Target, small ribosomal subunit protein bS6: MSFYESVFIVRQDVSLNDIDKIVDDFSKIIKDNNGAIVKKEYWGLRALAYKIGNHKKGHYYLLGLDTTPAVKQELERKMKLNENIIRFLTQKVDSISNEPSPILKNQSTENTPVIDVTAN

Starting minibinder: NREADLERLFTYFAYFMVALLLEGVEEPGGSLYNPHYGLRVESAVEDGRRVLRATFPDGRTMTIPADASDEERRAFALRAAEEAVRVLRAAQ

The two are predicted to dock like this:
Amino acid sequence: MSFYESVFIVRQDVSLNDIDKIVDDFSKIIKDNNGAIVKKEYWGLRALAYKIGNHKKGHYYLLGLDTTPAVKQELERKMKLNENIIRFLTQKVDSISNEPSPILKNQSTENTPVIDVTAN
Amino acid sequence: NREADLERLFTYFAYFMVALLLEGVEEPGGSLYNPHYGLRVESAVEDGRRVLRATFPDGRTMTIPADASDEERRAFALRAAEEAVRVLRAAQ
């Protein structure tokens, strides 16, 4: 068992209710394989951060995972197949803090992070 | 460690930016620039081989073969994102 942070971006046009369903489906993959979801954070609707004249946004979401490498790979496979997932990154971490991530300082998803690295 | 947590968060956003830039230059001759980071990504030829090249504001570069696997490209995007965040923070 290892800890992972998995950040993924959902298409802008997906409703919050449908995002919750996507998150529940991903969570079920982990839970059905004896893992745990140790953190869930919605980071808000944010710019996708590229300069080719396309100023699109996406819903950023964090899952903290306690699972195996094989189950993490299966989750990533499901993310690749889901047409609503624009991008994802999963990294192994030594621990997952119970404190809210710094990006959520105001408990509001409309505030820009300390450094906005996602868009012009 | 709050500083390390902040750096990791900024690296996630930078990673998605680099990944999108790499996807946008897959075609030969492609070049894309993000002014936020001063980062350019382009398709180039080195020693007769197609590469994808990231150029940082300090003029240093990183390259990967254009035919690299998806796993290698993701690792490259992460390393380039880490470097971009480091260079940007060093300029502050």

All structures and changes in binding described here are predictions, not measurements.

## Mutant 1

What follows from changing methionine 17 to arginine in the binder's first helix?

Result: Predicted affinity is higher, and this mutant becomes the incumbent, the design that further substitutions build on. Met17 rests against target Ala49, whereas arginine hydrogen-bonds to the backbone of target Thr118 and Ala119. The binder also shifts, bringing its Phe10 onto target Val117 and taking its Leu20 off target Tyr50, so the gain may not come from the new bonds themselves.

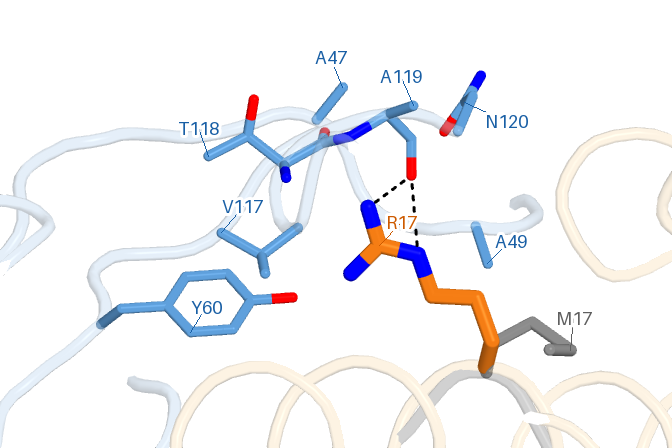
Methionine 17 to arginine, with the old side chain gray, the new one orange, and target residues including Ala49, Thr118 and Ala119 blue. Here and below, any dashes link polar atoms that lie close in one sampled model; the text counts only contacts that most of the models share.

## Mutant 2

How does leucine 9 to histidine, in the same helix, affect binding?

Result: Computed binding goes up, and His9 is kept. Leucine lies against target Trp43, Pro102 and Ile103. Histidine retains Trp43, meets Ser101 and hydrogen-bonds to target Glu5, while binder Arg17 gains contact with target Leu48. A polar ring probably suits this spot because it can serve both an aromatic and an acidic neighbor.

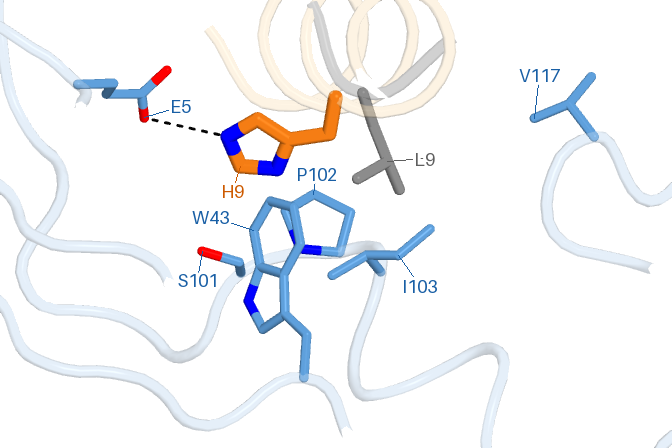
Leucine 9 to histidine, with target Glu5, Trp43, Ser101, Pro102 and Ile103.

## Mutant 3

What does leucine 6 to tryptophan do, one turn earlier in the binder helix?

Result: Predicted affinity is lower, so Leu6 stays. Tryptophan keeps leucine's contact with target Pro102 and adds Asn106 and Pro113, but binder His36 loses its hydrogen bond to the backbone of target Asp116. Accommodating the bulky ring may cost more than the added contacts return.

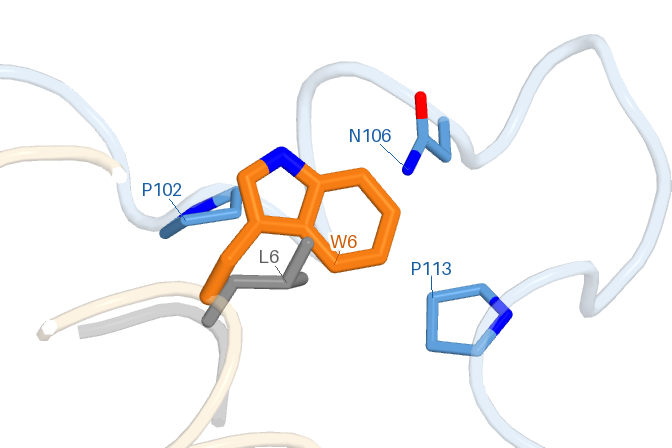
Leucine 6 to tryptophan, with target Pro102, Asn106 and Pro113.

## Mutant 4

Phenylalanine 10 to glutamate puts a charge in the binder's first helix. What is the effect?

Result: Computed binding is about the same, and the incumbent stands. Phenylalanine touches target Ile103 and Val117, while glutamate finds no lasting partner. The binder moves, and its Arg17 and His36 let go of target Leu48 and Asp116, respectively. That all this is tolerated suggests the ring at position 10 contributes little overall.

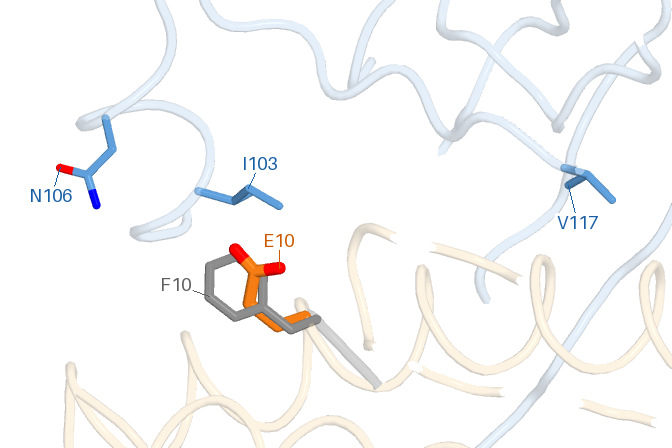
Phenylalanine 10 to glutamate, with target Ile103, Asn106 and Val117.

## Mutant 5

How does the binder fare with arginine 8 to isoleucine in its first helix?

Result: The substitution is computed to be strongly unfavorable and is dropped. Arg8 forms a salt bridge with target Glu5 and leans on Val93. With isoleucine, the binder can no longer be placed reliably on the target. A short, branched hydrocarbon cannot pair with a carboxylate, which likely accounts for the loss.

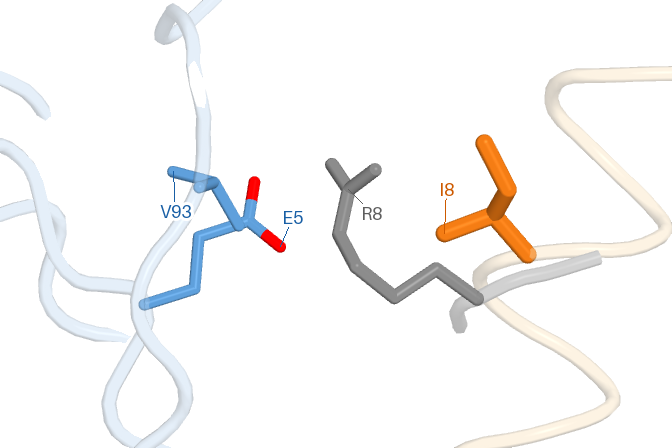
Arginine 8 to isoleucine, with target Glu5 and Val93.

## Mutant 6

What comes of phenylalanine 13 to leucine, midway along the binder's first helix?

Result: Predicted affinity is essentially unchanged, and Phe13 remains. The ring sits against target Trp43, Arg46, Tyr60 and Ile103, and leucine reaches all but Ile103. Elsewhere, binder His9 gains a hydrogen bond to target Ser101 and binder Arg17 loses target Leu48. A sizable aliphatic side chain apparently covers this patch about as well as an aromatic one.

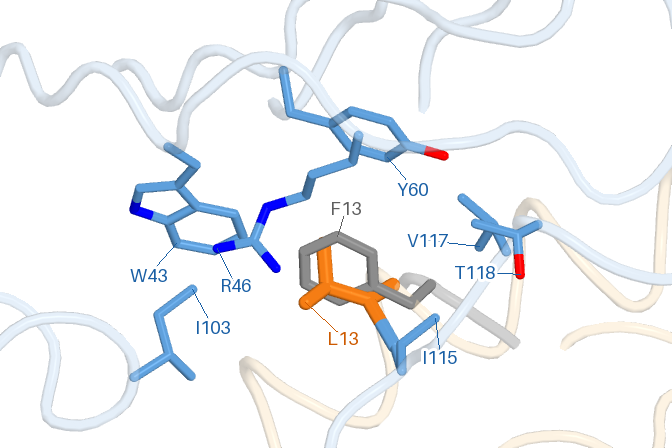
Phenylalanine 13 to leucine, with target Trp43, Arg46, Tyr60 and Ile103.

## Mutant 7

Histidine 9 to asparagine exchanges one polar binder residue for another. How do they compare?

Result: Computed binding goes down, and the incumbent keeps His9. Asparagine still touches target Trp43 and hydrogen-bonds to the backbone of Ile103, but it lacks histidine's bond to Glu5 and contact with Ser101. Binder Arg17 also parts from target Leu48. Polarity alone seems insufficient here, with the ring and its reach to Glu5 the likely difference.

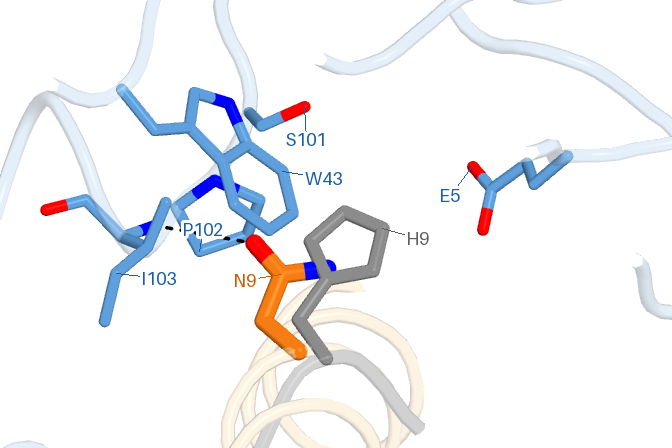
Histidine 9 to asparagine, with target Glu5, Trp43, Ser101 and Ile103.

## Mutant 8

In the binder's second helix, what is the effect of leucine 78 to proline?

Result: Predicted affinity is far lower, and proline is rejected. Leu78 only grazes target Leu89 and Gln91, and proline makes no persistent contact. The binder repositions, gaining contacts with target Ala49 and Tyr50 and losing others with Ile115, Asp116 and Val117. Leucine's bulk may support the binder's own structure, and proline's tendency to break helices could add to the cost of removing it.

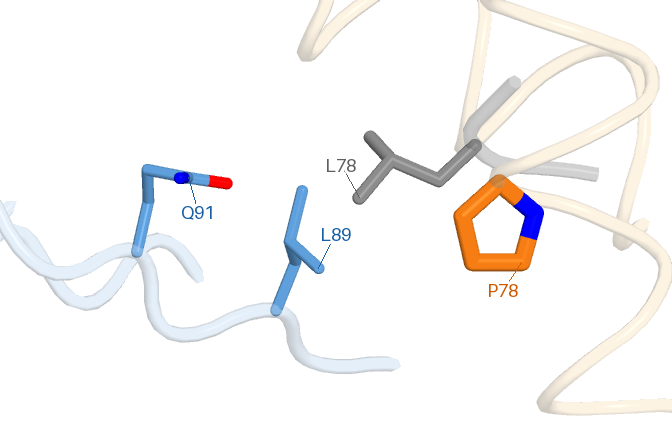
Leucine 78 to proline, with target Leu89 and Gln91.

## Mutant 9

What happens with asparagine 34 to isoleucine, in the binder's first strand?

Result: Computed binding holds about level, so Asn34 is retained. Asparagine has no regular target partner, and isoleucine merely brushes target Thr112, Pro113 and Val114. As the binder shifts, it gains hydrogen bonds to the target backbone at Thr112 and Val117 and loses those at Ala47 and Leu48. These and the accompanying packing changes appear to cancel.

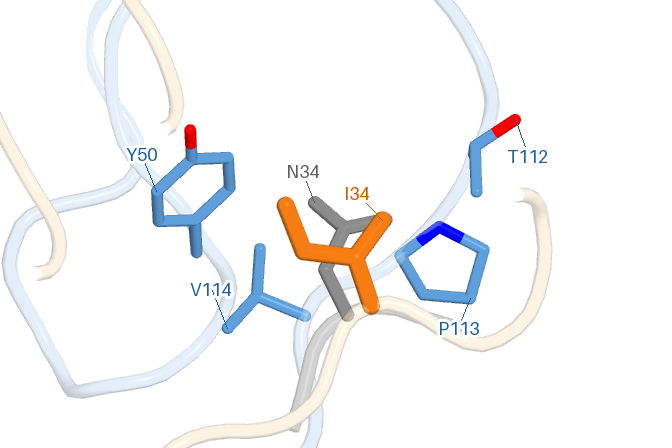
Asparagine 34 to isoleucine, with the old binder overlaid on the new pose beside target Tyr50, Thr112, Pro113 and Val114.

## Mutant 10

Arginine 8 to glycine removes a side chain from the binder's first helix. What follows?

Result: Computed binding goes down sharply, and Arg8 stays. Glycine can supply neither the salt bridge to target Glu5 nor the contact with Val93, and no dependable bound arrangement emerges. Glycine may also loosen the helix, but since isoleucine fails here too, the missing arginine interactions are the simpler explanation.

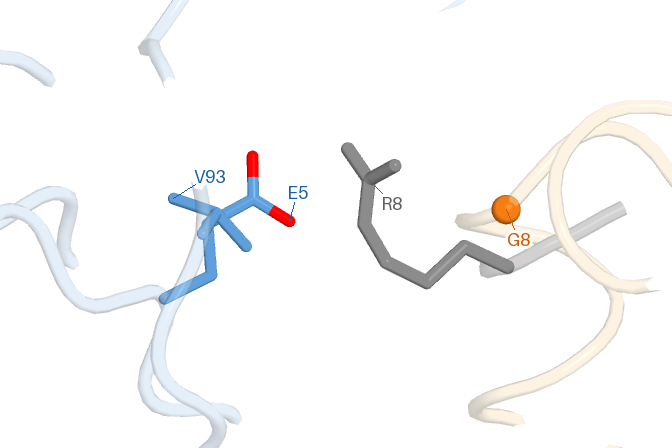
Arginine 8 to glycine, with target Glu5 and Val93.

## Mutant 11

How does leucine 78 to alanine, in the binder's second helix, compare with the incumbent?

Result: Predicted affinity is much lower, so Leu78 is kept. The light contact with target Leu89 and Gln91 disappears, and binder Leu88 comes off target Ile115. These small changes hardly explain so large a drop. Because alanine favors helices yet fails as proline does, leucine's bulk probably matters, perhaps for packing within the binder.

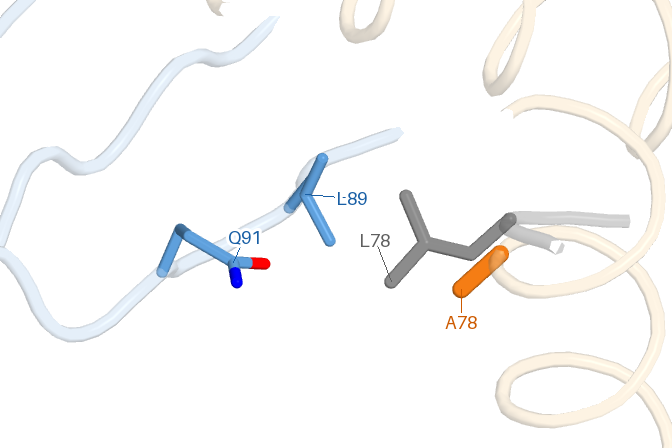
Leucine 78 to alanine, with target Leu89 and Gln91.

## Mutant 12

What does phenylalanine 13 to asparagine do in the binder's first helix?

Result: It is computed to be highly unfavorable and is not adopted. Without the ring that covers target Trp43, Arg46, Tyr60 and Ile103, the binder's placement becomes uncertain. Since leucine is tolerated, the position seems to need nonpolar bulk, which a small amide cannot provide.

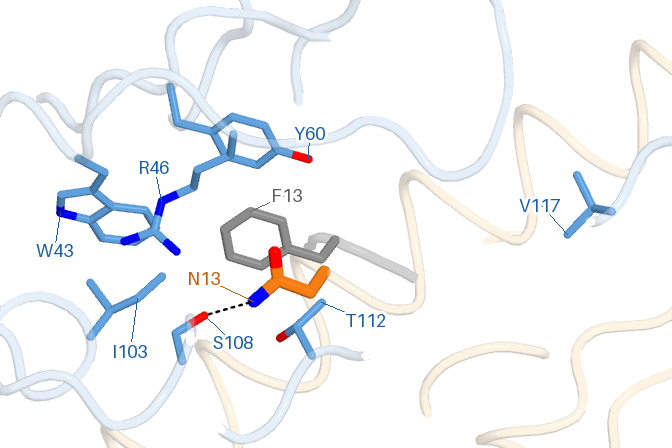
Phenylalanine 13 to asparagine, with target Trp43, Arg46, Tyr60 and Ile103.

## Mutant 13

At the neighboring binder position, what is the outcome of tyrosine 12 to asparagine?

Result: Computed binding falls steeply, and Tyr12 remains. Tyrosine hydrogen-bonds to target Glu5 and lies across it and Val7, Trp43, Leu89 and Gln91. The mutant yields no trustworthy model of the complex. Asparagine can form hydrogen bonds, but it is presumably too short to reach Glu5 while also covering the target's strands.

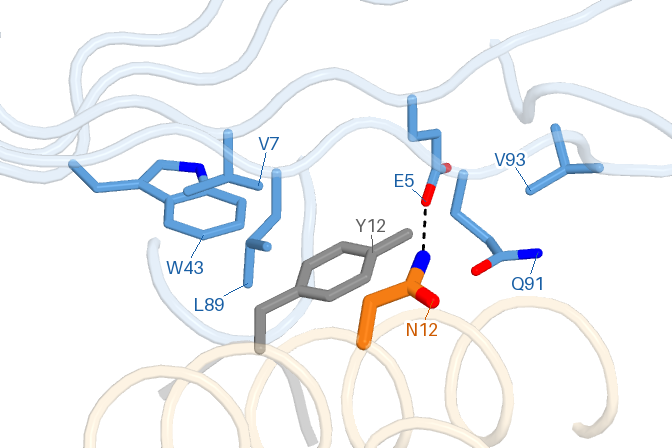
Tyrosine 12 to asparagine, with target Glu5, Val7, Trp43, Leu89 and Gln91.

## Mutant 14

How does the binder respond to phenylalanine 10 to leucine in its first helix?

Result: Predicted affinity is higher, making this mutant the incumbent. Leucine keeps the contact with target Ile103 and gives up Val117. Meanwhile, binder His9 hydrogen-bonds to target Ser101, binder Arg17 bonds to the backbone of target Val117, and binder Leu20 meets target Ile52. The benefit may be indirect: a smaller side chain lets its neighbors settle while preserving nonpolar contact that glutamate lacks.

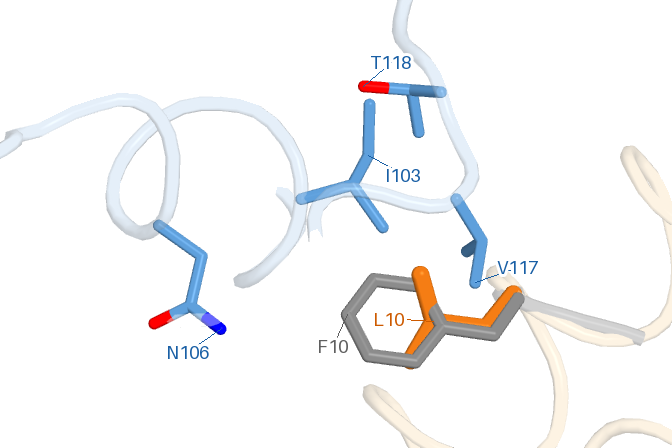
Phenylalanine 10 to leucine, with target Ile103, Asn106, Val117 and Thr118.

## Mutant 15

Arginine 17 to methionine restores a starting residue in the binder. What does it do alongside His9 and Leu10?

Result: Predicted affinity scarcely moves, and the incumbent keeps Arg17. Arginine touches target Ala49 and hydrogen-bonds to the backbone of Ala47, Val117, Thr118 and Ala119. Methionine holds no stable contact, and the binder shifts. The contacts do not explain the tie, which suggests that arginine's earlier advantage depends on the surrounding sequence.

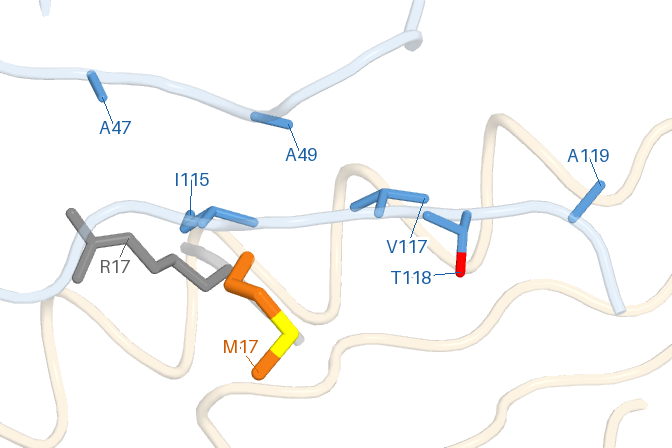
Arginine 17 to methionine, with target Ala47, Ala49, Val117, Thr118 and Ala119.

## Mutant 16

What is the effect of leucine 21 to serine, farther along the binder's first helix?

Result: The substitution is computed to be favorable, and Ser21 joins the incumbent. Leucine presses against target Ala49, which serine only skims. Binder Leu20 trades target Ile52 for Arg87, and binder Arg17 loses its bond to the backbone of target Val117. A small polar residue may let the helix sit more comfortably beside the target loop, though the contacts give no clear cause.

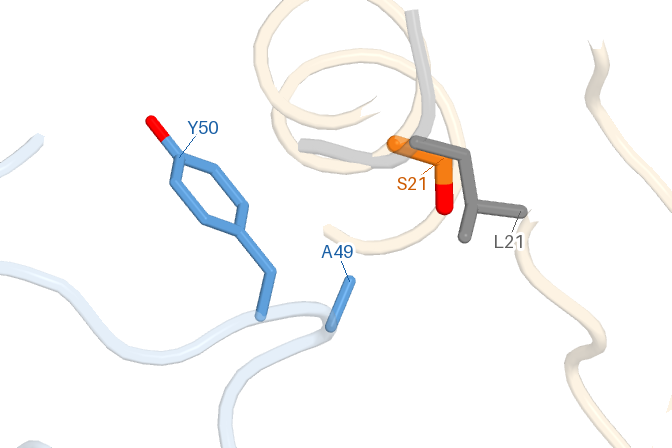
Leucine 21 to serine, with target Ala49 and Tyr50.

## The resulting design

The best design overall carries leucine 9 to histidine, phenylalanine 10 to leucine, methionine 17 to arginine and leucine 21 to serine. Its predicted affinity is far higher than that of the start, and its interface is modelled with confidence.

Sequence: NREADLERHLTYFAYFRVALSLEGVEEPGGSLYNPHYGLRVESAVEDGRRVLRATFPDGRTMTIPADASDEERRAFALRAAEEAVRVLRAAQ

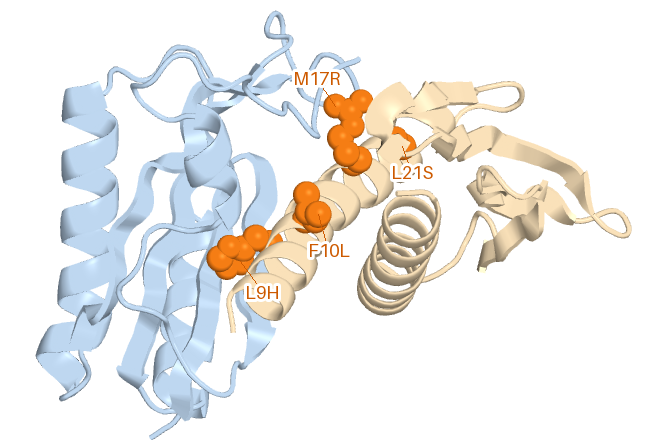
The whole final complex, with the target pale blue, the binder pale orange and the side chains that differ from the start as orange spheres.

## What bS6 wants from a binder

The predictions favor a helix laid across the target's strands, with binder Arg8, His9 and Tyr12 all engaging target Glu5. These positions call for a long cation, a polar ring and a hydrogen-bonding aromatic, respectively. Binder position 13 needs nonpolar bulk, phenylalanine or leucine, against target Trp43, Arg46 and Tyr60. Binder Phe16 on target Val7, Ile9 and Phe88, and binder Glu23 paired with target Arg87, extend the modelled interface, though neither is varied here.

Around this core, the predictions favor leucine at binder positions 6 and 10 and serine at 21. Arginine at 17 reaches the target's tail but can be replaced by methionine once His9 and Leu10 are present. They argue against isoleucine or glycine at 8, asparagine at 9, 12 or 13, tryptophan at 6, and proline or alanine in place of Leu78, however slight its contact with the target.